The target is a bacterial DUF4326 domain-containing protein.

Target sequence: MGLMDGTPPQRIQRRRVKGWQLPEGAIIVTRPTRWGNPFEVGAMVQQFPGGYAKPYEGSRPPGVYPGDADRPGGYEIRPVADRADAVGLFRAHLLRYPALLIPPIRQHLHGRDLACWCPLTDAYGNPVPCHADVLLRVAAGEEP

Starting minibinder: PSLPELLESFADFSREELVDALAYYLFIQFGPDYGGYYFPDDDDDDDDDEEERLRRQREFRREAREYIRRRFARMPTLEERREYVAREVAQ

Predicted starting complex, target first:
Amino acid sequence: MGLMDGTPPQRIQRRRVKGWQLPEGAIIVTRPTRWGNPFEVGAMVQQFPGGYAKPYEGSRPPGVYPGDADRPGGYEIRPVADRADAVGLFRAHLLRYPALLIPPIRQHLHGRDLACWCPLTDAYGNPVPCHADVLLRVAAGEEP
Amino acid sequence: PSLPELLESFADFSREELVDALAYYLFIQFGPDYGGYYFPDDDDDDDDDEEERLRRQREFRREAREYIRRRFARMPTLEERREYVAREVAQ
């Protein structure tokens, strides 16, 4: 009875193929759900000193911009480079707003498998990073 | 989270960081969101619908920031703004 041999919650690859169904009890964590990663590969971000960023919706070209009264440290406008970058930005996002973001993750995603489009492994068998991995850790009570 | 914990977590936030924090909170609470449930119809032109949903989310966040800035115009100090944000989040 005291054994902890249950399978821990896992990331599931959500697929756009005929016949695929979301397993019962799993939660979709892709956009446009509230669990989605706001940082999409190729999309622009505004990145601040300290590494946190937010999606950039303006028209400034990529580049480094000096600070002003509202943003004294300046910022960079840049695209999200790859999946690992997107996941790192997601971690920084959670750490910027921990009081807002961590409790709902723990409340709603605890014990649940999480479905996202990212493959689990690449062609060489190496793990593929996904923001769902961050959500799984946080939901289990760990830090991002 | 308690009001004291929120005030502590926002202690070093600038005006714009408080705007961003509350706007994101309002988005999570009231924004267009299909969170946590199964999407049964993935075999249509879902890419166009998905892009429109994402656009509505971006628009909500932009409008939330504008709303918060209007509220902040009536709060002369950063401390008052910080307390306002913390109370809104703590409910």
């Amino acid at each position: 009875m005291g054994l902890m041999d249950g399978t821990p919650p896992q990331r599931i690859q959500r697929r756009r193929v005929k016949g695929w169904q979301l397993p019962e009890g799993a939660i979709i964590v892709t956009r446009p759900t509230r669990w989605g990663n706001p940082f999409e590969v190729g999309a622009m971000v505004q990145q601040f000193p300290g590494g946190y960023a937010k999606p950039y919706e303006g028209s400034r070209p990529p580049g480094v911009y000096p600070g002003d009264a509202d943003r004294p440290g300046g910022y960079e406008i840049r695209p999200v480079a790859d999946r690992a970058d997107a996941v790192g930005l997601f971690r920084a996002h959670l750490l910027r707003y921990p009081a807002l973001l961590i409790p709902p993750i723990r409340q709603h995603l605890h014990g649940r498998d999480l479905a996202c489009w990212c493959p689990l492994t690449d062609a060489y068998g190496n793990p593929v990073p996904c923001h769902a991995d961050v959500l799984l850790r946080v939901a289990a009570g760990e830090e991002p | 989270p308690s009001l004291p914990e929120l005030l502590e977590s926002f202690a070093d936030f600038s005006r714009e960081e408080l705007v961003d924090a509350l706007a994101y909170y309002l988005f999570i609470q009231f924004g267009p969101d299909y969170g946590g449930y199964y999407f049964p119809d993935d075999d249509d032109d879902d890419d166009d619908d998905e892009e429109e949903r994402l656009r509505r989310q971006r628009e909500f966040r932009r409008e939330a920031r504008e709303y918060i800035r209007r509220r902040f115009a009536r709060m002369p100090t950063l401390e008052e703004r910080r307390e306002y944000v913390a109370r809104e989040v703590a409910q």

Every structure and binding outcome here is a computational prediction, and none has been measured.

## Variant 1: Leu6Ile and Gln57Asn

We begin with Leu6, in the binder's first helix, which grazes target Ala99, and Gln57, in its third, which rests on target Pro32 and hydrogen-bonds to its backbone. According to the model, Leu6Ile with Gln57Asn probably leaves affinity unchanged. Ile6 still grazes Ala99, while the shorter Asn57 makes no lasting contact, so that hydrogen bond seems dispensable here. The starting design remains the parent, the one we mutate next.

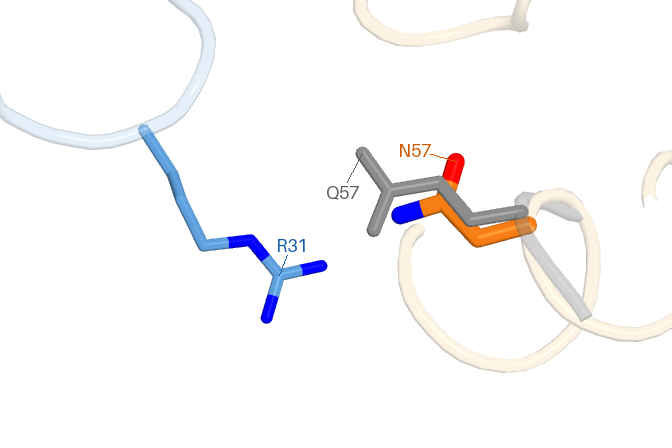
Gln57Asn near target Arg31, with the old binder laid onto the new pose, the old side chain gray, the new one orange and the target blue. These views use one predicted model apiece and draw its polar contacts as dashes; only those that persist from model to model count as bonds in the text.

## Variant 2: Ser14Asn

Ser14, in the loop before the binder's second helix, only brushes target Asp70. With Ser14Asn in place, the binder is predicted to bind better. Asn14 lies against target Pro72, and binder Glu16 no longer crowds the like-charged target Asp70. Extra packing and less repulsion could each help. This becomes the parent.

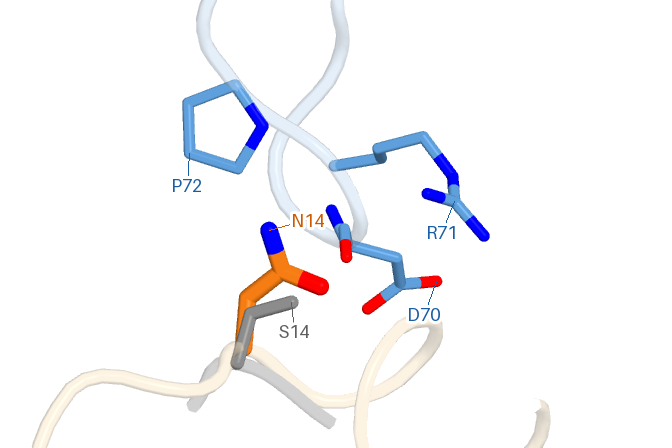
Ser14Asn with target Asp70, Arg71 and Pro72.

## Variant 3: Ala21Trp and Phe39Tyr

Ala21, in the binder's second helix, sits against target Tyr97, while Phe39, in the long loop that follows, has no stable contact in this parent. Predicted binding with Ala21Trp and Phe39Tyr is far weaker. Trp21 reaches target Tyr97 and Leu100, but the binder shifts and its Phe13 loses Tyr97. Tyr39 makes no steady contact. Tryptophan may be too bulky here, though we cannot separate the mutations. We keep neither.

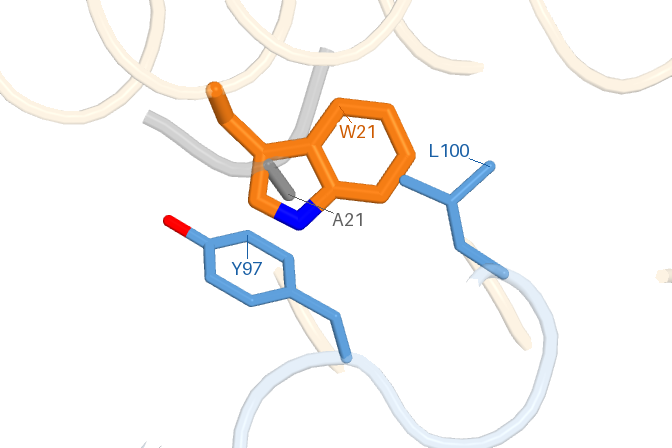
Ala21Trp with target Tyr97 and Leu100.

## Variant 4: Phe13Asp

Binder Phe13, in the loop before the second helix, nestles against target Arg96 and Tyr97. Make the change Phe13Asp, and the modelled hold is much looser. The pose moves, and Asp13 merely skims target Asp70. A small, charged side chain presumably cannot replace the broad nonpolar surface of a ring. The parent stands.

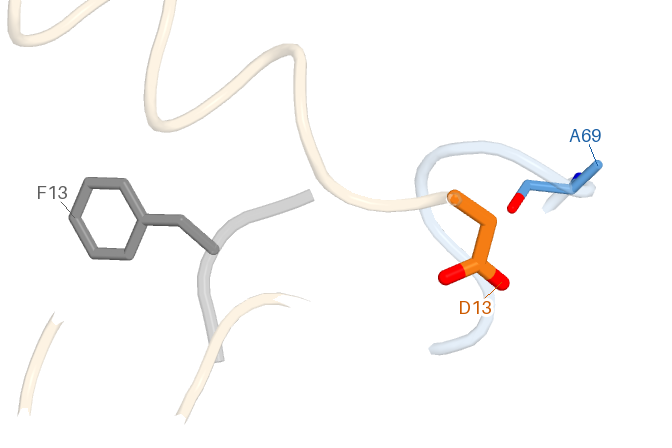
Phe13Asp near target Ala69, with the old binder laid onto the new pose.

## Variant 5: Gln57Lys

Back in the third helix, binder Gln57 hydrogen-bonds to the backbone of target Pro32. Following Gln57Lys, we expect the binder to bind less tightly. Lys57 finds no steady partner, and binder Arg53 and Leu54 come away from the target's Pro32 loop. Since neutral asparagine was tolerated, the trouble may be a positive charge near a loop that carries Arg31 and Arg34. Glutamine stays.

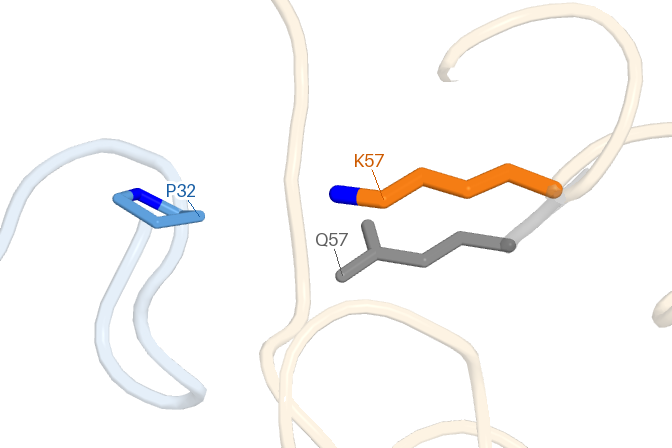
Gln57Lys with target Pro32.

## Variant 6: Asp41Glu and Leu54Tyr

Binder Asp41, in the long loop, has no regular target contact, and Leu54, in the third helix, leans on target Arg31 and Pro32. With Asp41Glu and Leu54Tyr, computed affinity rises. Glu41 remains unengaged, and Tyr54 lies against Arg31. As the pose adjusts, binder Asp47 forms a salt bridge with target Arg16, and binder Leu6 meets target Leu100. Aromatic rings pack well along arginine, but neither mutation is tested alone. We carry both forward.

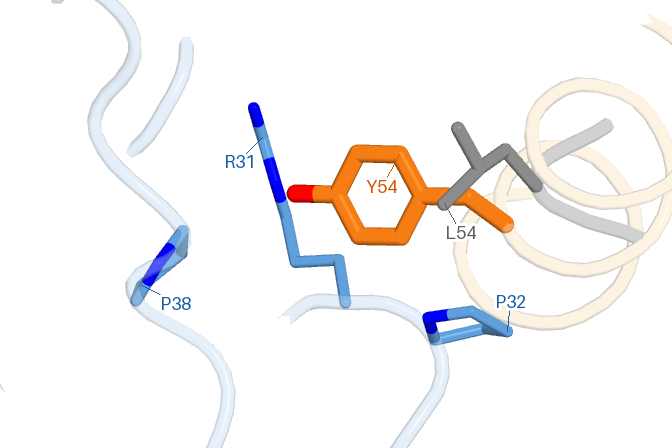
Leu54Tyr with target Arg31, Pro32 and Pro38.

## Variant 7: Pro32Glu

The binder has its own Pro32, early in the long loop and without a steady target contact. The model suggests that Pro32Glu makes no real difference to affinity. Glu32 finds no partner either, which probably explains the tolerance. We stay with the parent.

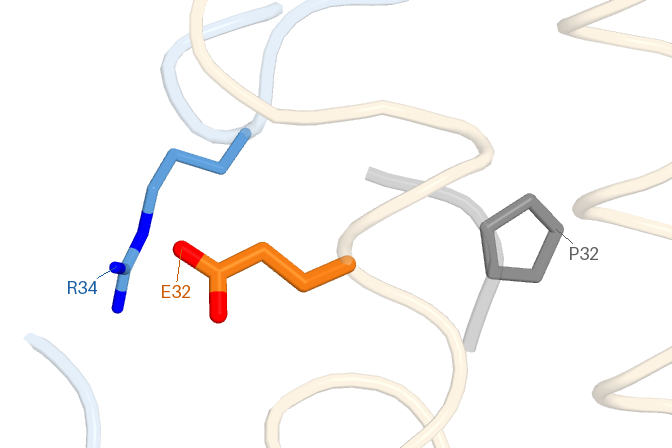
Binder Pro32Glu near target Arg34, with the old binder laid onto the new pose.

## Variant 8: Glu17Val

Glu17, in the binder's second helix, lies against target Arg96 and forms a salt bridge with it. Carrying Glu17Val, the binder is predicted to bind far worse. Val17 touches target Tyr52 instead, the pose slides, and binder Asp20 loses its salt bridge to target Arg71. Valine cannot pair with arginine, and its new packing apparently does not compensate. We keep glutamate.

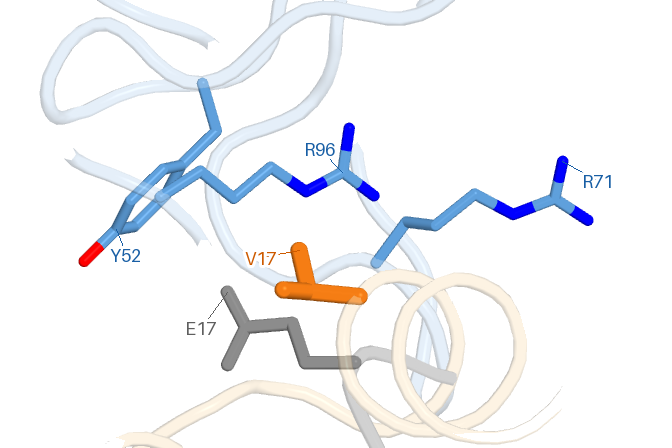
Glu17Val with target Tyr52, Arg71 and Arg96.

## Variant 9: Pro1Asp, Glu17Ile and Asp20Ser

The binder's N-terminal Pro1 touches target Ala99 and Pro103. In its second helix, Glu17 pairs with target Arg96, and Asp20 with target Lys54 and Arg71. Pro1Asp, Glu17Ile and Asp20Ser together give much weaker predicted binding. The binder adopts a different pose, in which none of the new residues holds a contact. Removing two acids that face a basic patch is a likely cause, though the individual costs are unknown. All three are dropped.

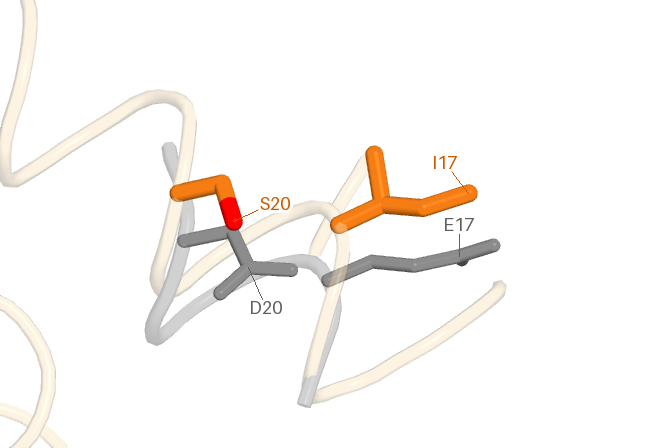
Glu17Ile and Asp20Ser, with the old binder laid onto the new pose and no target residue close enough to draw.

## Variant 10: Ala21Gly, Tyr25Arg and Asp47Glu

In the binder's second helix, Ala21 touches target Tyr97 and Tyr25 touches target Leu100. In its third, Asp47 pairs with target Arg16. Introduce Ala21Gly, Tyr25Arg and Asp47Glu, and the modelled grip tightens.

Locally there is little to explain it: Gly21 just grazes Tyr97 and Leu100, Arg25 has no steady partner, and Glu47 lies against Arg16 without the salt bridge. But the pose shifts. Binder Asp12 gains a salt bridge and a backbone hydrogen bond with target Arg96, and binder Phe13 regains Tyr97. The smaller residue at 21 may allow this reseating, but no single mutation can take the credit. All three enter the parent.

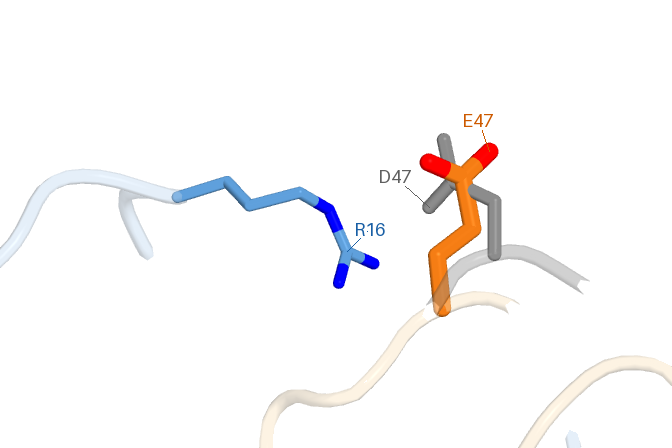
Asp47Glu with target Arg16.

## Variant 11: Phe13Leu and Gln57Lys

Binder Phe13 now contacts both target Arg96 and Tyr97, and Gln57 still hydrogen-bonds to the backbone of target Pro32. After Phe13Leu and Gln57Lys, the binder is expected to hold less tightly. Leu13 keeps Tyr97 but loses Arg96. Lys57 preserves the hydrogen bond and lies against target Pro32 and Thr33. Lysine alone was unfavorable on an earlier parent, so we cannot assign leucine a cost. Neither is kept.

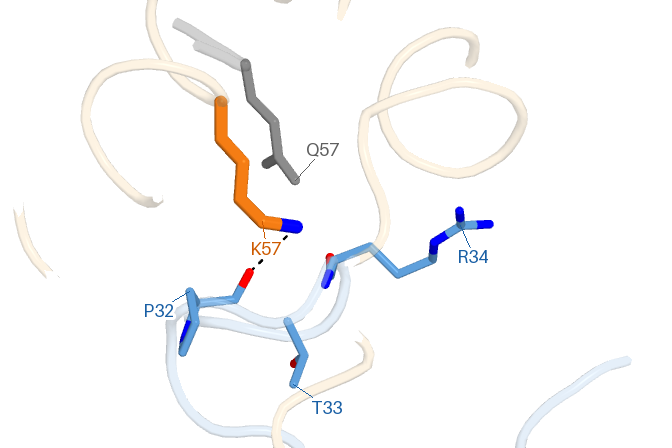
Gln57Lys with target Pro32, Thr33 and Arg34.

## Variant 12: Pro32Glu and Pro40Gly

Both prolines belong to the binder's long loop: Pro32 has no lasting contact, while Pro40 rests on target Ile28 and Thr33. With Pro32Glu and Pro40Gly, predicted affinity falls. Glu32 stays unpaired, and Gly40 trades the packing for a backbone hydrogen bond with target Ile28. The loop rearranges around target Arg34, which loses binder Gly36 and Tyr37 and picks up Tyr38 and Phe39. Pro32Glu was neutral earlier, so suspicion falls on glycine, which may make the loop too flexible. The parent is unchanged.

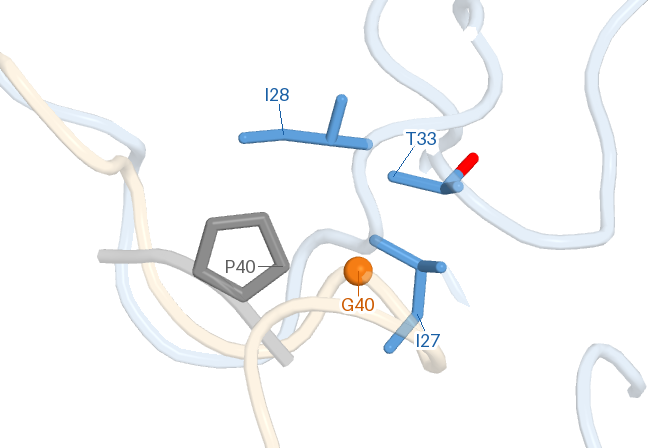
Pro40Gly with target Ile27, Ile28 and Thr33, with the old binder laid onto the new pose.

## Variant 13: Glu17Lys

In this parent, binder Glu17 pairs with target Arg96, touches target Tyr52 and makes a backbone hydrogen bond with target Tyr97. By the model's estimate, Glu17Lys probably lowers affinity sharply. No reliable pose emerges, so we cannot read new contacts. Reversing the charge would turn attraction to Arg96 into repulsion, which fits the valine result in pointing to a need for the acid. We discard it.

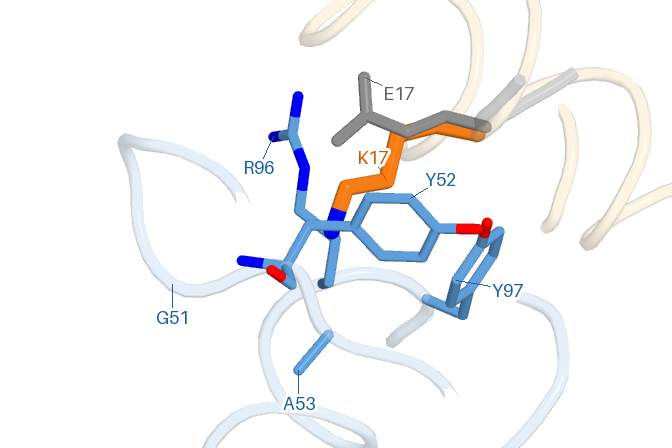
Glu17Lys laid onto the parent's pose, with target residues including Tyr52, Arg96 and Tyr97.

## Variant 14: Glu16Asp, Glu17Ile and Asp42Tyr

In the binder's second helix, Glu16 forms salt bridges with target Lys54 and Arg71, and Glu17 with target Arg96. Asp42, in the long loop, touches target Trp20, Gln21 and Leu22 and hydrogen-bonds to the Leu22 backbone. With Glu16Asp, Glu17Ile and Asp42Tyr, the binder is expected to bind much worse. The model cannot place it confidently. Losing Glu17 could suffice, so we learn little about the other two positions. None goes forward.

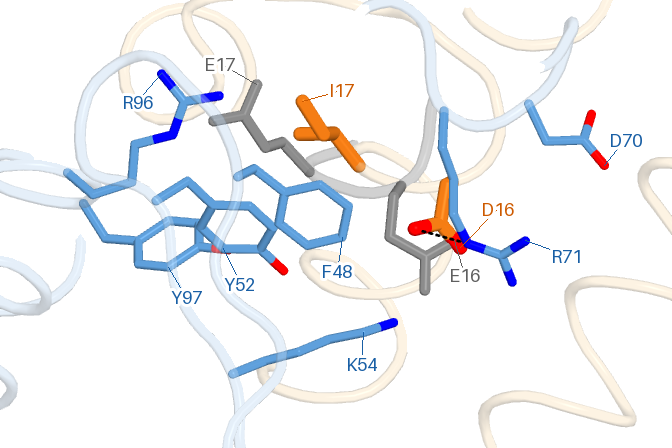
Glu16Asp and Glu17Ile with target residues including Lys54, Arg71 and Arg96.

## Variant 15: Gln57Lys

Now Gln57Lys comes alone on the current parent, replacing the glutamine that hydrogen-bonds to the backbone of target Pro32. Predicted binding is weaker than the parent's. Lys57 keeps that bond and adds packing on target Pro32 and Thr33, but the pose shifts and binder Asp12 loses its backbone bond to target Arg96. Lysine is thus disfavored with or without local contacts, consistent with its charge being the problem. We retain glutamine.

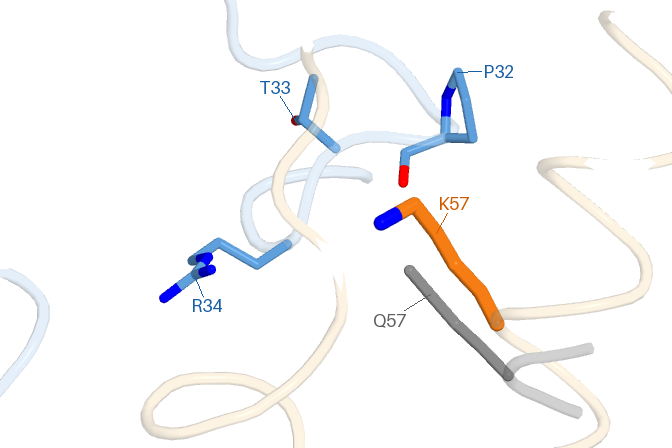
Gln57Lys with target Pro32, Thr33 and Arg34.

## Variant 16: Tyr24Ala

Tyr24, in the binder's second helix, rests against target Leu101. Change it with Tyr24Ala, and the modelled hold is neither tighter nor looser. Ala24 still reaches Leu101 in a shifted pose, where binder Phe10 gains target Leu100 and binder Glu16 loses its salt bridge to target Lys54. The ring seems unnecessary, perhaps because such exchanges balance. The parent stands.

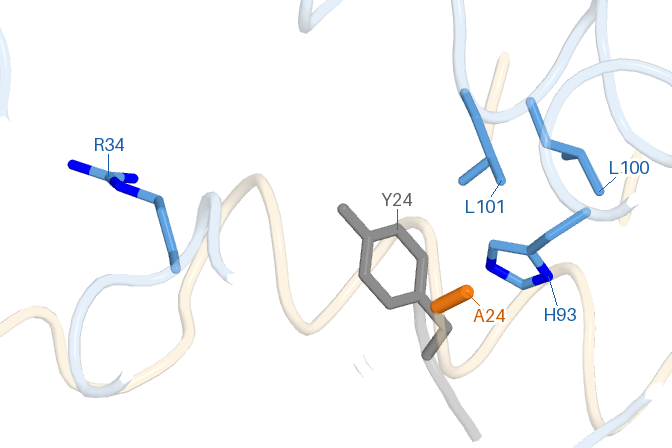
Tyr24Ala with target Arg34, His93, Leu100 and Leu101.

## Variant 17: Phe13Tyr

We return to binder Phe13 and its contacts with target Arg96 and Tyr97. Following Phe13Tyr, the binder is expected to bind about as tightly as the parent. Tyr13 keeps both contacts and adds a hydrogen bond to the Arg96 backbone. The ring probably does the work, while the new bond may only repay the hydroxyl's lost contact with water. Phenylalanine stays.

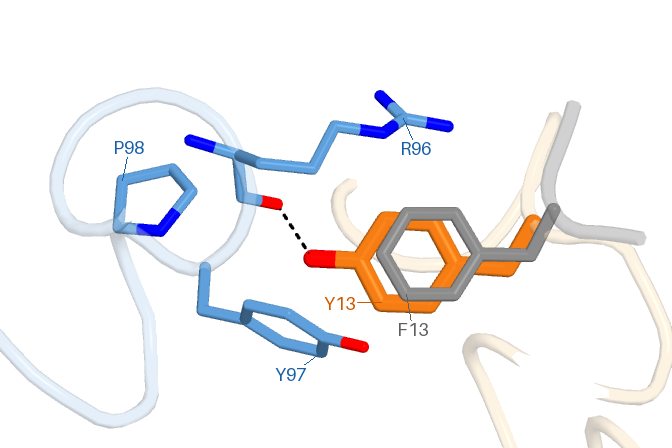
Phe13Tyr with target Arg96, Tyr97 and Pro98.

## Variant 18: Pro32Glu and Tyr84Glu

Neither Pro32, in the binder's long loop, nor Tyr84, in its fourth helix, has a steady target contact. With Pro32Glu and Tyr84Glu, computed affinity drops steeply. Neither glutamate engages the target, although binder Ile28 and Gly36 lose target Arg34. The contacts do not readily explain so large a fall. Since Pro32Glu was tolerated alone earlier, Tyr84 may support the binder's own fold. We keep neither mutation.

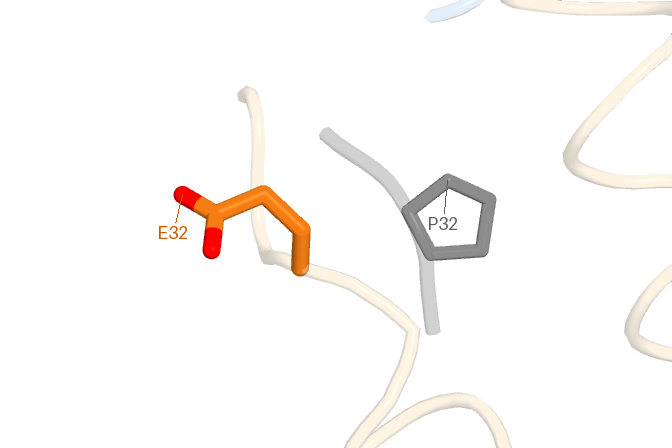
Binder Pro32Glu, with the old binder laid onto the new pose and no target residue close enough to draw.

## What the predictions favor

The best design is variant 10, which carries Ser14Asn, Ala21Gly, Tyr25Arg, Asp41Glu, Asp47Glu and Leu54Tyr. It has a confidently modelled interface and is predicted to bind far better than the starting design.

Final sequence: PSLPELLESFADFNREELVDGLAYRLFIQFGPDYGGYYFPEDDDDDEDDEEERYRRQREFRREAREYIRRRFARMPTLEERREYVAREVAQ

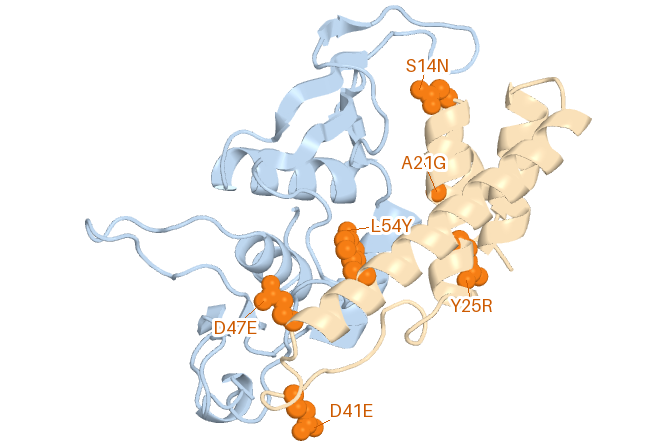
The final complex, with the target pale blue, the binder pale orange and side chains that differ from the start shown as orange spheres.

So what does this target want? The predictions favor acids facing its basic patch, above all binder Glu17 against target Arg96. Binder Asp12 also pairs with Arg96, while Glu16 and Asp20 meet target Lys54, though none of these is tested alone. The predictions also favor an aromatic ring at binder position 13 against target Arg96 and Tyr97, and asparagine over serine at 14. A small residue at 21 looks suitable too, on evidence from combined mutations.

Around the target's Arg31 and Pro32, the favored binder has tyrosine at 54 and a neutral amide at 57. Its long loop keeps Pro40 against target Ile28 and Thr33, and its Glu50 pairs with target Arg14 and Arg16. Binder position 24, and probably 32, leave room for variation.

The predictions argue against replacing Glu17 with a nonpolar or basic residue, and against aspartate at 13 or lysine at 57. More tentatively, they argue against tryptophan at 21, glycine at 40 and glutamate at 84, even though that last position makes no steady contact with the target.